Fitting a nanobody to a cytoplasmic protein from Bacillales

A phenylalanine, with a tyrosine one helical turn away, lies amid the charged side chains of our target, a cytoplasmic protein from Bacillales (possibly just one domain of it). The binder is a nanobody with three binding loops, CDR1 to CDR3.

Target: MFFSKKQKLRREYDEKLVGLIKGAKQDLDDIQHLEGIADDFELSTIAQKKIAESKYFYLFKEARIRKVLIK

Starting nanobody: QVQLQESGGGLVQPGGSLRLSCAASGDFSGINLVGWYRQAPGHQRELVAVKFGDVLTDYTESVKGRFTISRDNARKMVYLQMNSLKPEDTAVYYCNAEGLRVSGSSPRIDDYWGQGTQVTVSS

Folding the sequences together gives this model.
Amino acid sequence: MFFSKKQKLRREYDEKLVGLIKGAKQDLDDIQHLEGIADDFELSTIAQKKIAESKYFYLFKEARIRKVLIK
Amino acid sequence: QVQLQESGGGLVQPGGSLRLSCAASGDFSGINLVGWYRQAPGHQRELVAVKFGDVLTDYTESVKGRFTISRDNARKMVYLQMNSLKPEDTAVYYCNAEGLRVSGSSPRIDDYWGQGTQVTVSS
Repeated sequence: MFFSKKQKLRREYDEKLVGLIKGAKQDLDDIQHLEGIADDFELSTIAQKKIAESKYFYLFKEARIRKVLIK
Repeated sequence: QVQLQESGGGLVQPGGSLRLSCAASGDFSGINLVGWYRQAPGHQRELVAVKFGDVLTDYTESVKGRFTISRDNARKMVYLQMNSLKPEDTAVYYCNAEGLRVSGSSPRIDDYWGQGTQVTVSS
């Protein structure tokens, strides 16, 4: 085994975090694209955009904390 | 890559106003967090204002109600409107931008800084 158990857990965590970030970014891009072609704003669309931005912001914060911890 | 350039600093009397501008060149669409920091002589650089989309806008306590951060994606600009300026606001002001990148097996924060613009508040 080339990697310690601690290093393996860090890698698995980072891979999961990358997957979550990609998904949240895609969700945000999708709702922003829908907003750009919609004729009217709906409250559900505004709420969906806020949810998507909040998910992405949460993951951004996690990545910033991760940068500090692995420094 | 993103390069940041501040402008709009200068000398102003107490109670006056200034608007700082931060022009971005390069891929601004990848920038998530924007902010302003300041550094007075003999002090550490301190956070002044930060903005993340529509979900976060925050300020250090000493500037709340007086300063307003904003972002214009079409013009690739970040602004700091500074009203009711006080002598203690005298500092070099720096624009900061951070973007989240997910190439590879780890998330990465790209961090960019401008060169700074001097703000001096004195009679």

All structures are computed, and each mutation's effect is inferred from those predictions rather than measured. Numbering runs sequentially along each chain, not by an antibody scheme. Mutations are always in the binder, and each mutant is built on and compared with the baseline, the best design so far. The first baseline is the starting nanobody, which the model cannot place reliably on the target.

Mutant 1. As far as predicted binding goes, leucine 100 to lysine in CDR3 is detrimental. A hydrophobic side chain becomes charged, but neither version docks convincingly, so no contact explains the loss.

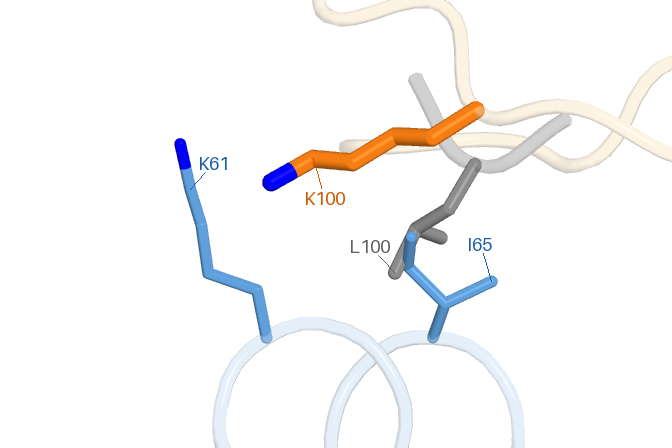
Leucine 100 to lysine with target Lys61 and Ile65, showing the old side chain in gray, the new in orange and target residues in blue. These views use one predicted model apiece and draw its polar contacts as dashes; only those that persist from model to model count as bonds in the text.

Mutant 2. Relative to the baseline, valine 102 to proline, glycine 104 to serine, proline 107 to glycine and isoleucine 109 to valine make the predicted interaction weaker. They redistribute stiffness along CDR3, and the pose remains uncertain.

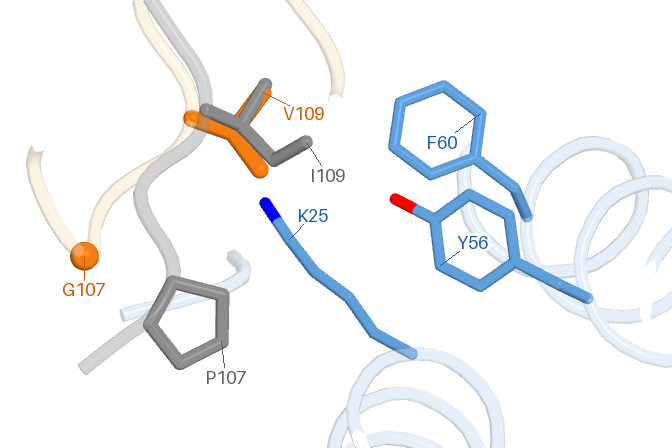
Isoleucine 109 to valine and proline 107 to glycine, with target Lys25, Tyr56 and Phe60.

Mutant 3. Once glutamate 98 becomes serine, the binder is expected to grip more loosely. CDR3 gives up a negative charge and some reach, though no trustworthy contact shows whether either matters.

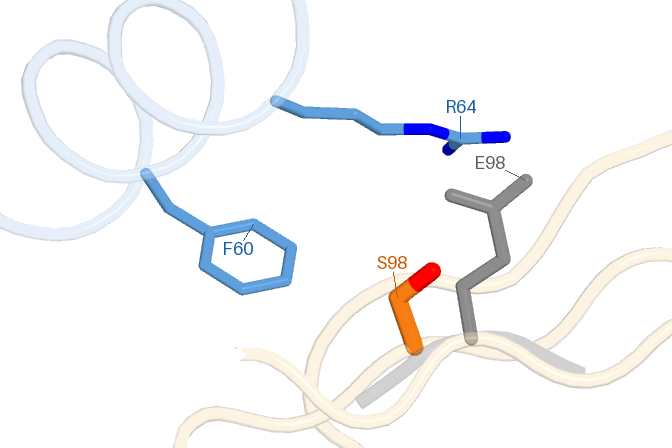
Glutamate 98 to serine, with target Phe60 and Arg64.

Mutant 4. With leucine 33 to glutamate and valine 55 to tryptophan, the modelled hold is weaker. CDR1 gains an acid and CDR2 a bulky ring, without settling the binder's position.

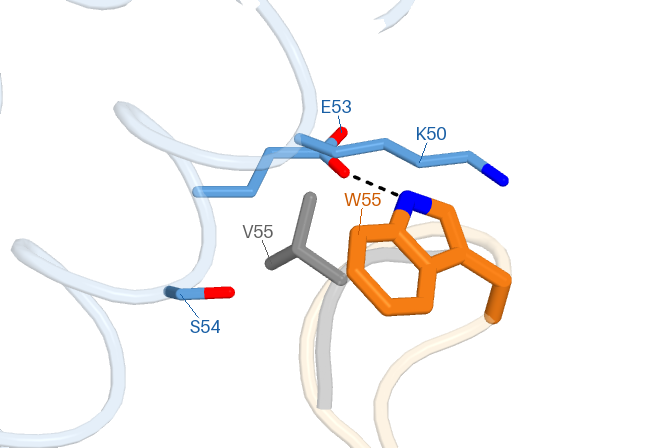
Valine 55 to tryptophan, with target Lys50, Glu53 and Ser54.

Mutant 5. After glutamate 98 to aspartate, glycine 99 to methionine, glycine 104 to tyrosine and serine 105 to asparagine, the predicted interaction is undermined. Replacing glycines may restrict CDR3, but the docking is too uncertain to tell.

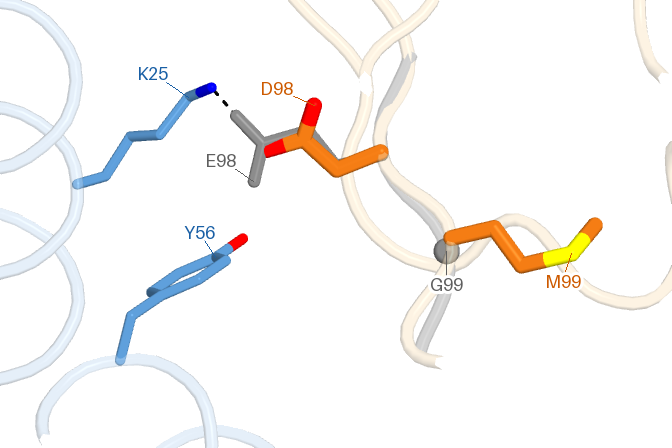
Glutamate 98 to aspartate and glycine 99 to methionine, with target Lys25 and Tyr56.

Mutant 6. On this prediction, aspartate 54 to lysine, glutamate 98 to tryptophan, valine 102 to tyrosine and serine 106 to tyrosine would make binding weaker. Trading acids for a base and adding aromatic surface yields no dependable interface.

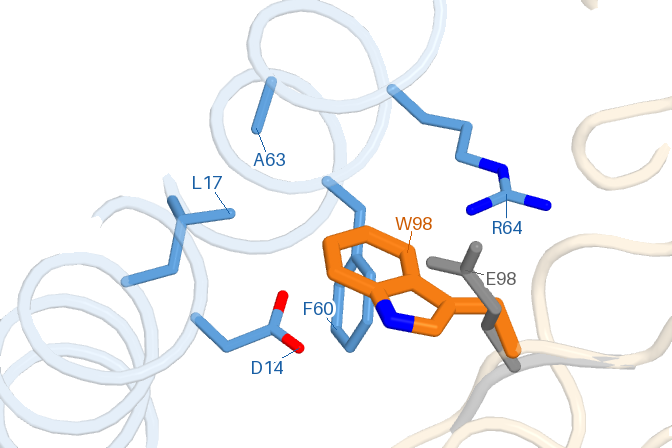
Glutamate 98 to tryptophan, with target Asp14, Leu17, Phe60, Ala63 and Arg64.

Mutant 7. For predicted binding, leucine 33 to methionine with valine 55 to tyrosine is detrimental. Again a ring at 55 accompanies a loss, but position 33 also changes and the pose is unresolved.

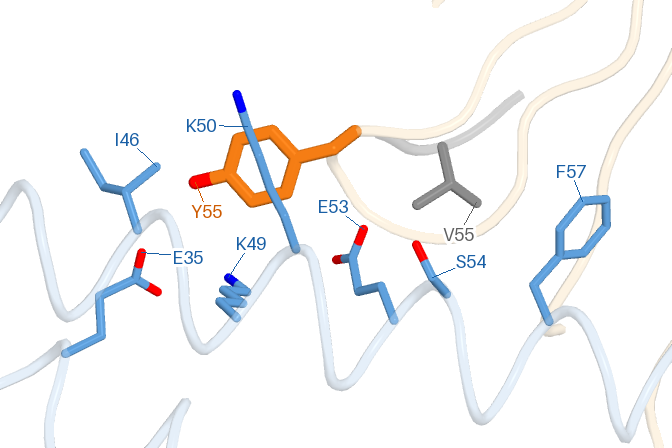
Valine 55 to tyrosine, with target Lys49, Lys50, Glu53, Ser54 and Phe57.

Mutant 8. Compared with the baseline, asparagine 32 to isoleucine weakens the computed interaction. This CDR1 side chain can no longer form hydrogen bonds, although neither model is firm enough to identify a partner.

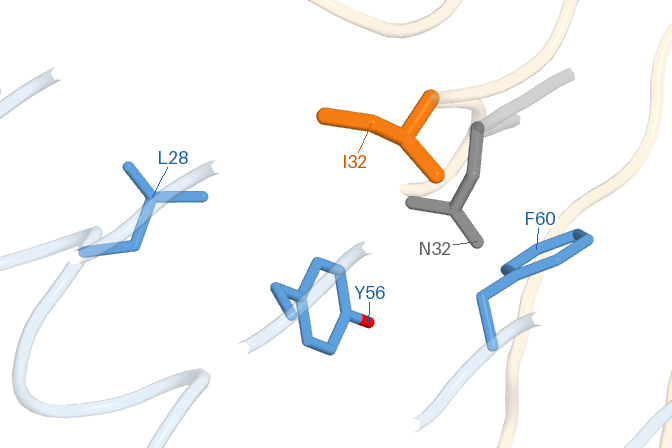
Asparagine 32 to isoleucine, with target Leu28, Tyr56 and Phe60.

Mutant 9. Once glycine 99 becomes serine, the binder is expected to grip about as tightly as before. CDR3 seems to tolerate the small side chain, but the placement stays doubtful and the baseline stands.

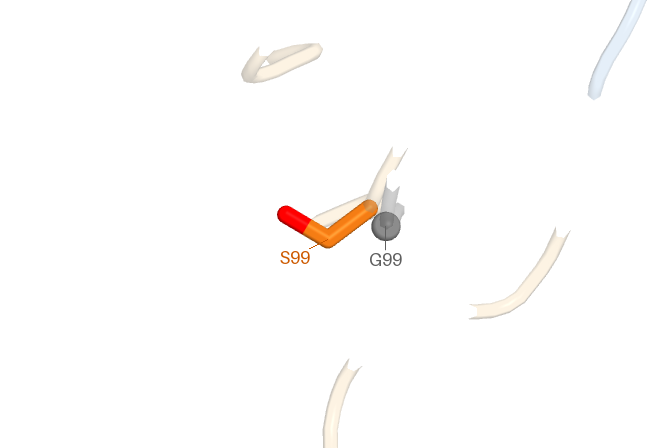
Glycine 99 to serine, with no target residue near enough to draw.

Mutant 10. With proline 107 to tyrosine and isoleucine 109 to glutamate, the predicted hold is weaker. CDR3 gains a ring while swapping a hydrophobic residue for a charge, and no reliable contacts separate these effects.

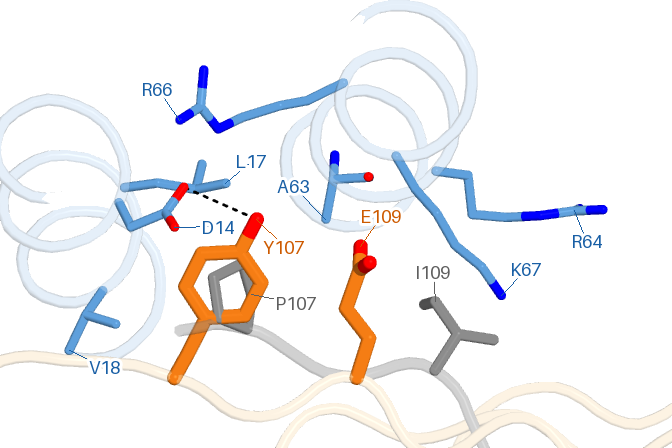
Proline 107 to tyrosine and isoleucine 109 to glutamate, with target Asp14, Leu17, Ala63, Arg64 and Lys67.

Mutant 11. After glycine 99 to arginine, glycine 104 to alanine, serine 105 to asparagine and serine 106 to glycine, the modelled interaction is undermined. The reworked CDR3 still finds no definite seat, leaving the cause open.

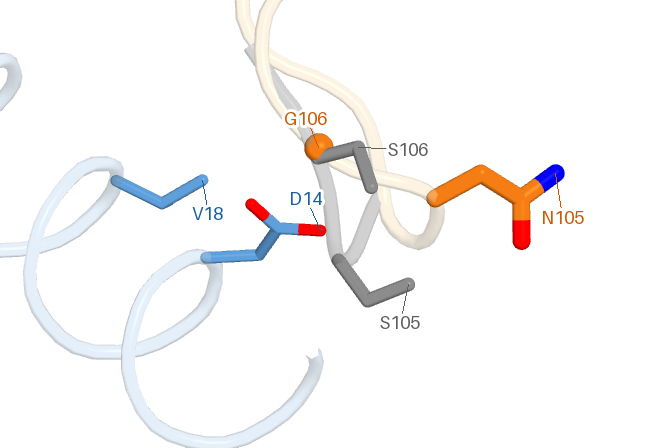
Serine 106 to glycine and serine 105 to asparagine, with target Asp14 and Val18.

Mutant 12. On this prediction, glutamate 98 to threonine and valine 102 to glutamine would make binding weaker, again without a credible pose. Every replacement of Glu98 so far accompanies a loss, though only serine is tested alone.

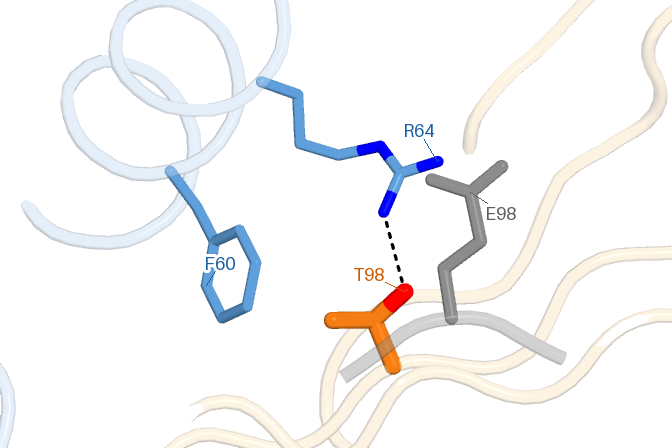
Glutamate 98 to threonine, with target Phe60 and Arg64.

Mutant 13. As far as predicted binding goes, asparagine 32 to aspartate is beneficial. A defined pose emerges, in which binder Asp32 hydrogen-bonds to target Tyr56 and rests against both that ring and Phe60. A carboxylate probably accepts the tyrosine's hydrogen bond better than an amide does, and isoleucine could not accept it at all. This becomes the baseline.

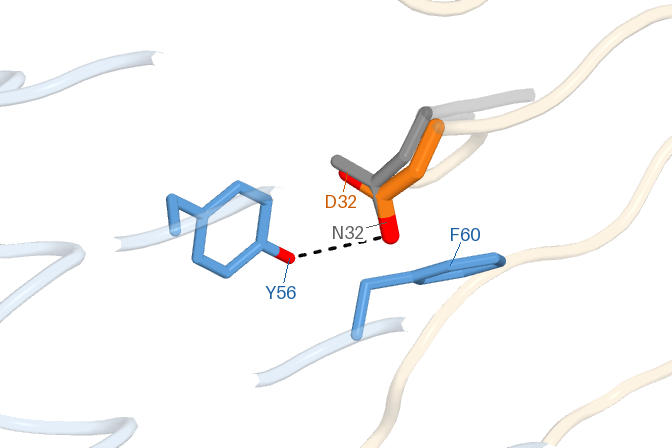
Asparagine 32 to aspartate, with target Tyr56 and Phe60.

Mutant 14. Relative to the new baseline, isoleucine 109 to phenylalanine makes the predicted interaction much weaker. Binder Ile109 nestles against target Phe60, Ala63, Arg64 and Lys67, with a backbone hydrogen bond to Lys67. With phenylalanine the model loses confidence in the docking, perhaps because the ring does not fit the loop as it stands.

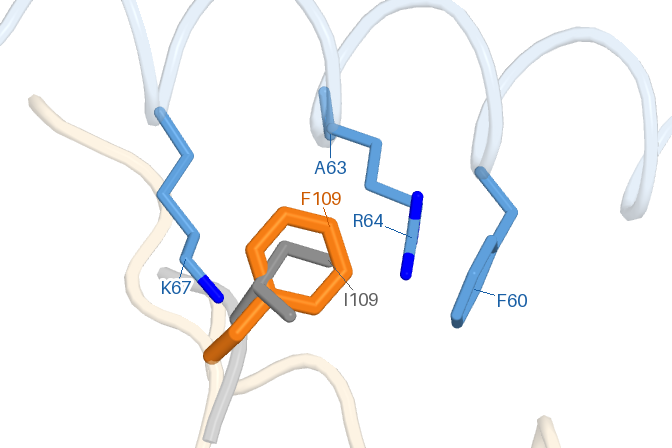
Isoleucine 109 to phenylalanine, with target Phe60, Ala63, Arg64 and Lys67.

Mutant 15. Once serine 106 becomes aspartate and proline 107 becomes valine, the binder is expected to grip more loosely. Binder Ser106 touches target Asp14, whereas the aspartate only grazes Val18, possibly repelled by the like charge. Position 107 shifts from target Asp14, Leu17 and Ala63 to Val18 and Ile21. Binder Leu33 gains target Arg64, but Leu100 loses target Tyr56 and Val102 loses target Ile21, suggesting that CDR3 slips.

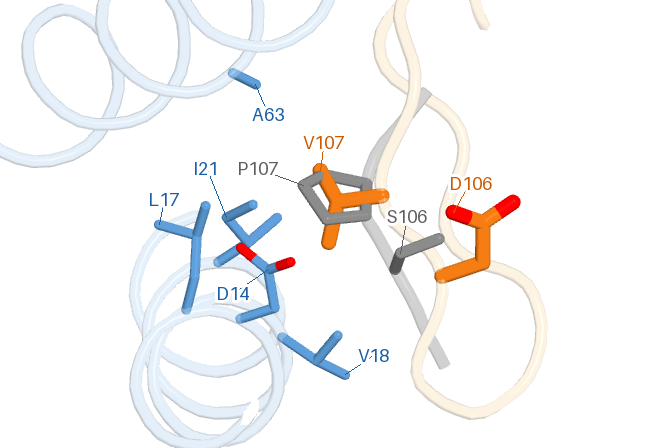
Proline 107 to valine and serine 106 to aspartate, with target Asp14, Leu17, Val18, Ile21 and Ala63.

Mutant 16. With proline 107 to tryptophan and isoleucine 109 to phenylalanine, the predicted hold is stronger. Binder Trp107 keeps the proline's contacts with target Asp14, Leu17 and Ala63 and extends to Val18, Arg66 and Lys67. It hydrogen-bonds to the backbone of Ala63, and its own backbone takes over the bond to Lys67. Binder Phe109 retains target Phe60, Ala63 and Arg64. The gain comes despite binder Leu100 leaving target Tyr56 and Ser106 leaving target Asp14.

Since Phe109 alone fares so poorly, the tryptophan evidently changes its context, perhaps by anchoring the loop with its broad ring. Tryptophan is not tested alone, and both mutations enter the baseline.

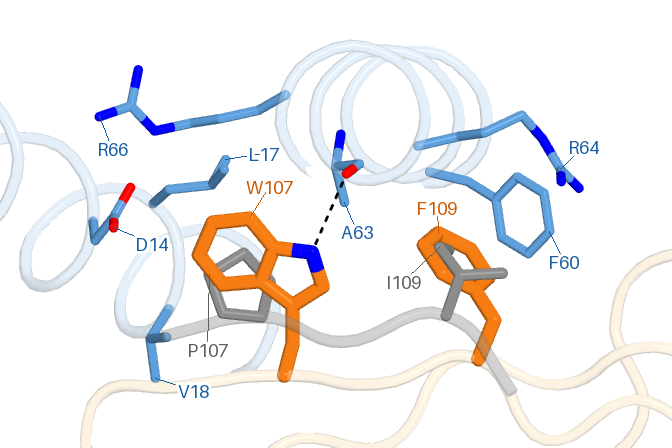
Proline 107 to tryptophan and isoleucine 109 to phenylalanine, with target Asp14, Leu17, Val18, Phe60, Ala63, Arg64 and Arg66.

Mutant 17. After leucine 33 to lysine, glycine 53 to leucine, valine 55 to threonine and leucine 56 to phenylalanine, the modelled interaction is strengthened. In CDR2, Gly53 only brushes target Glu53, while leucine fills space against Leu28, Glu53 and Tyr56. Binder Thr55 gives up the valine's contact with target Phe57 but hydrogen-bonds to Glu53 through side chain and backbone. Binder Phe56 keeps target Phe57 and adds Ser54.

Elsewhere, binder Asp54 gains target Lys49, and Leu100 regains target Tyr56. Binder Lys33 touches target Phe60 as leucine did, but puts a like charge near Arg64, so it may merely be tolerated. No single mutation can take the credit, and all four carry forward.

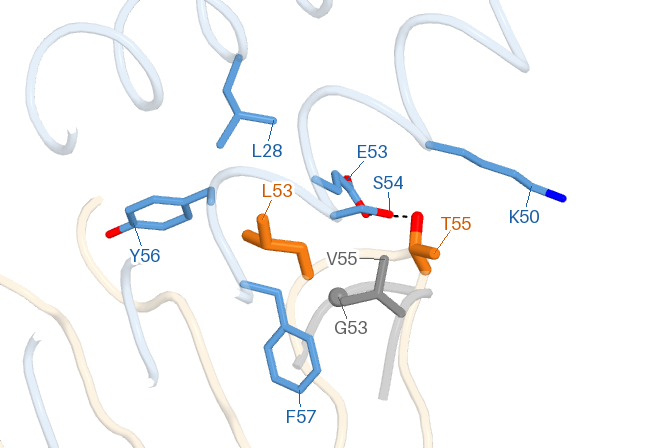
Valine 55 to threonine and glycine 53 to leucine, with target Leu28, Glu53, Ser54, Tyr56 and Phe57.

Mutant 18. On this prediction, aspartate 32 to glutamate, phenylalanine 52 to lysine, phenylalanine 56 to leucine and leucine 100 to proline would make binding far weaker. The defined pose disappears. In the baseline, Asp32 bonds to target Tyr56, Phe52 lies against target Tyr56, Phe57 and Phe60, and Phe56 meets target Ser54 and Phe57. Binder Leu100 covers target Ile21, Tyr56, Phe60 and Ala63, with a backbone hydrogen bond to Lys25. Disturbing so much around the aromatic patch plausibly explains the collapse, though no one mutation is isolated.

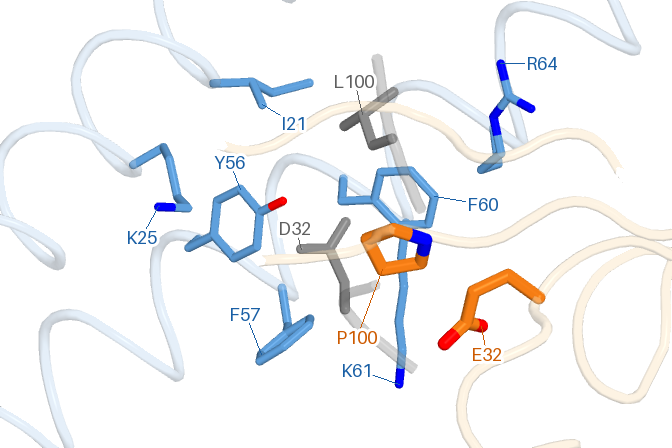
Leucine 100 to proline and aspartate 32 to glutamate, with target Ile21, Lys25, Tyr56, Phe57 and Phe60.

Mutant 19. For predicted binding, arginine 108 to threonine is neutral. Neither side chain keeps lasting contact with the target, which probably explains the indifference. The baseline keeps its arginine.

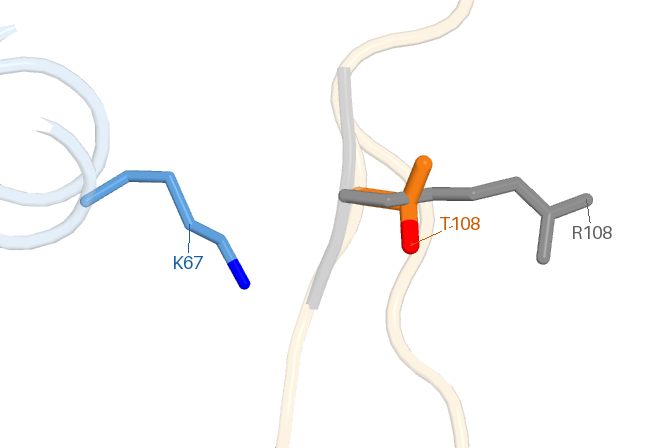
Arginine 108 to threonine, with target Lys67.

The best design is mutant 17, carrying Asp32, Lys33, Leu53, Thr55, Phe56, Trp107 and Phe109. Its interface is confidently modelled, and it is predicted to bind far better than the start.

Final nanobody: QVQLQESGGGLVQPGGSLRLSCAASGDFSGIDKVGWYRQAPGHQRELVAVKFLDTFTDYTESVKGRFTISRDNARKMVYLQMNSLKPEDTAVYYCNAEGLRVSGSSWRFDDYWGQGTQVTVSS

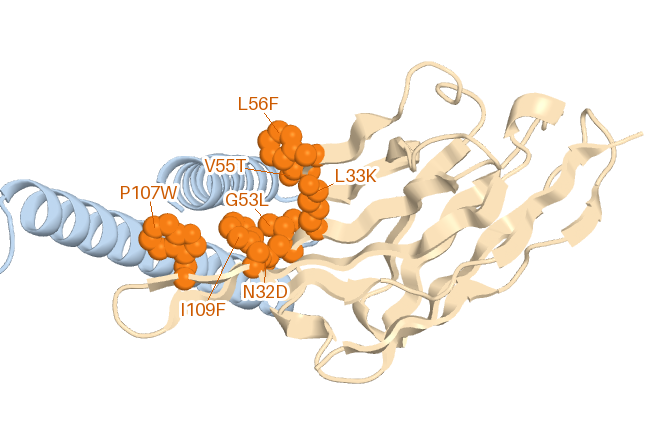
The final complex, with the target pale blue, the binder pale orange and side chains that differ from the start as orange spheres.

The predictions favor covering the target's Tyr56, Phe57 and Phe60 with hydrophobic side chains, supplied by binder Phe52, Leu53, Phe56 and Leu100, while a short acid at 32 bonds to Tyr56. In CDR3 they favor tryptophan at 107, bridging the target helices near Leu17 and Ala63, paired with phenylalanine at 109. Binder Val102 adds hydrophobic contact with target Val18 and Ile21.

Around that core, the favored design matches polar partners: binder Thr55 hydrogen-bonds to target Glu53, while binder Asp54 and Glu98 form salt bridges with target Lys49 and Arg64, respectively. Position 108 appears to have latitude. The predictions argue against isoleucine at 32, serine at 98, lysine at 100, phenylalanine at 109 without the tryptophan, and disturbing several contacts with the aromatic patch at once.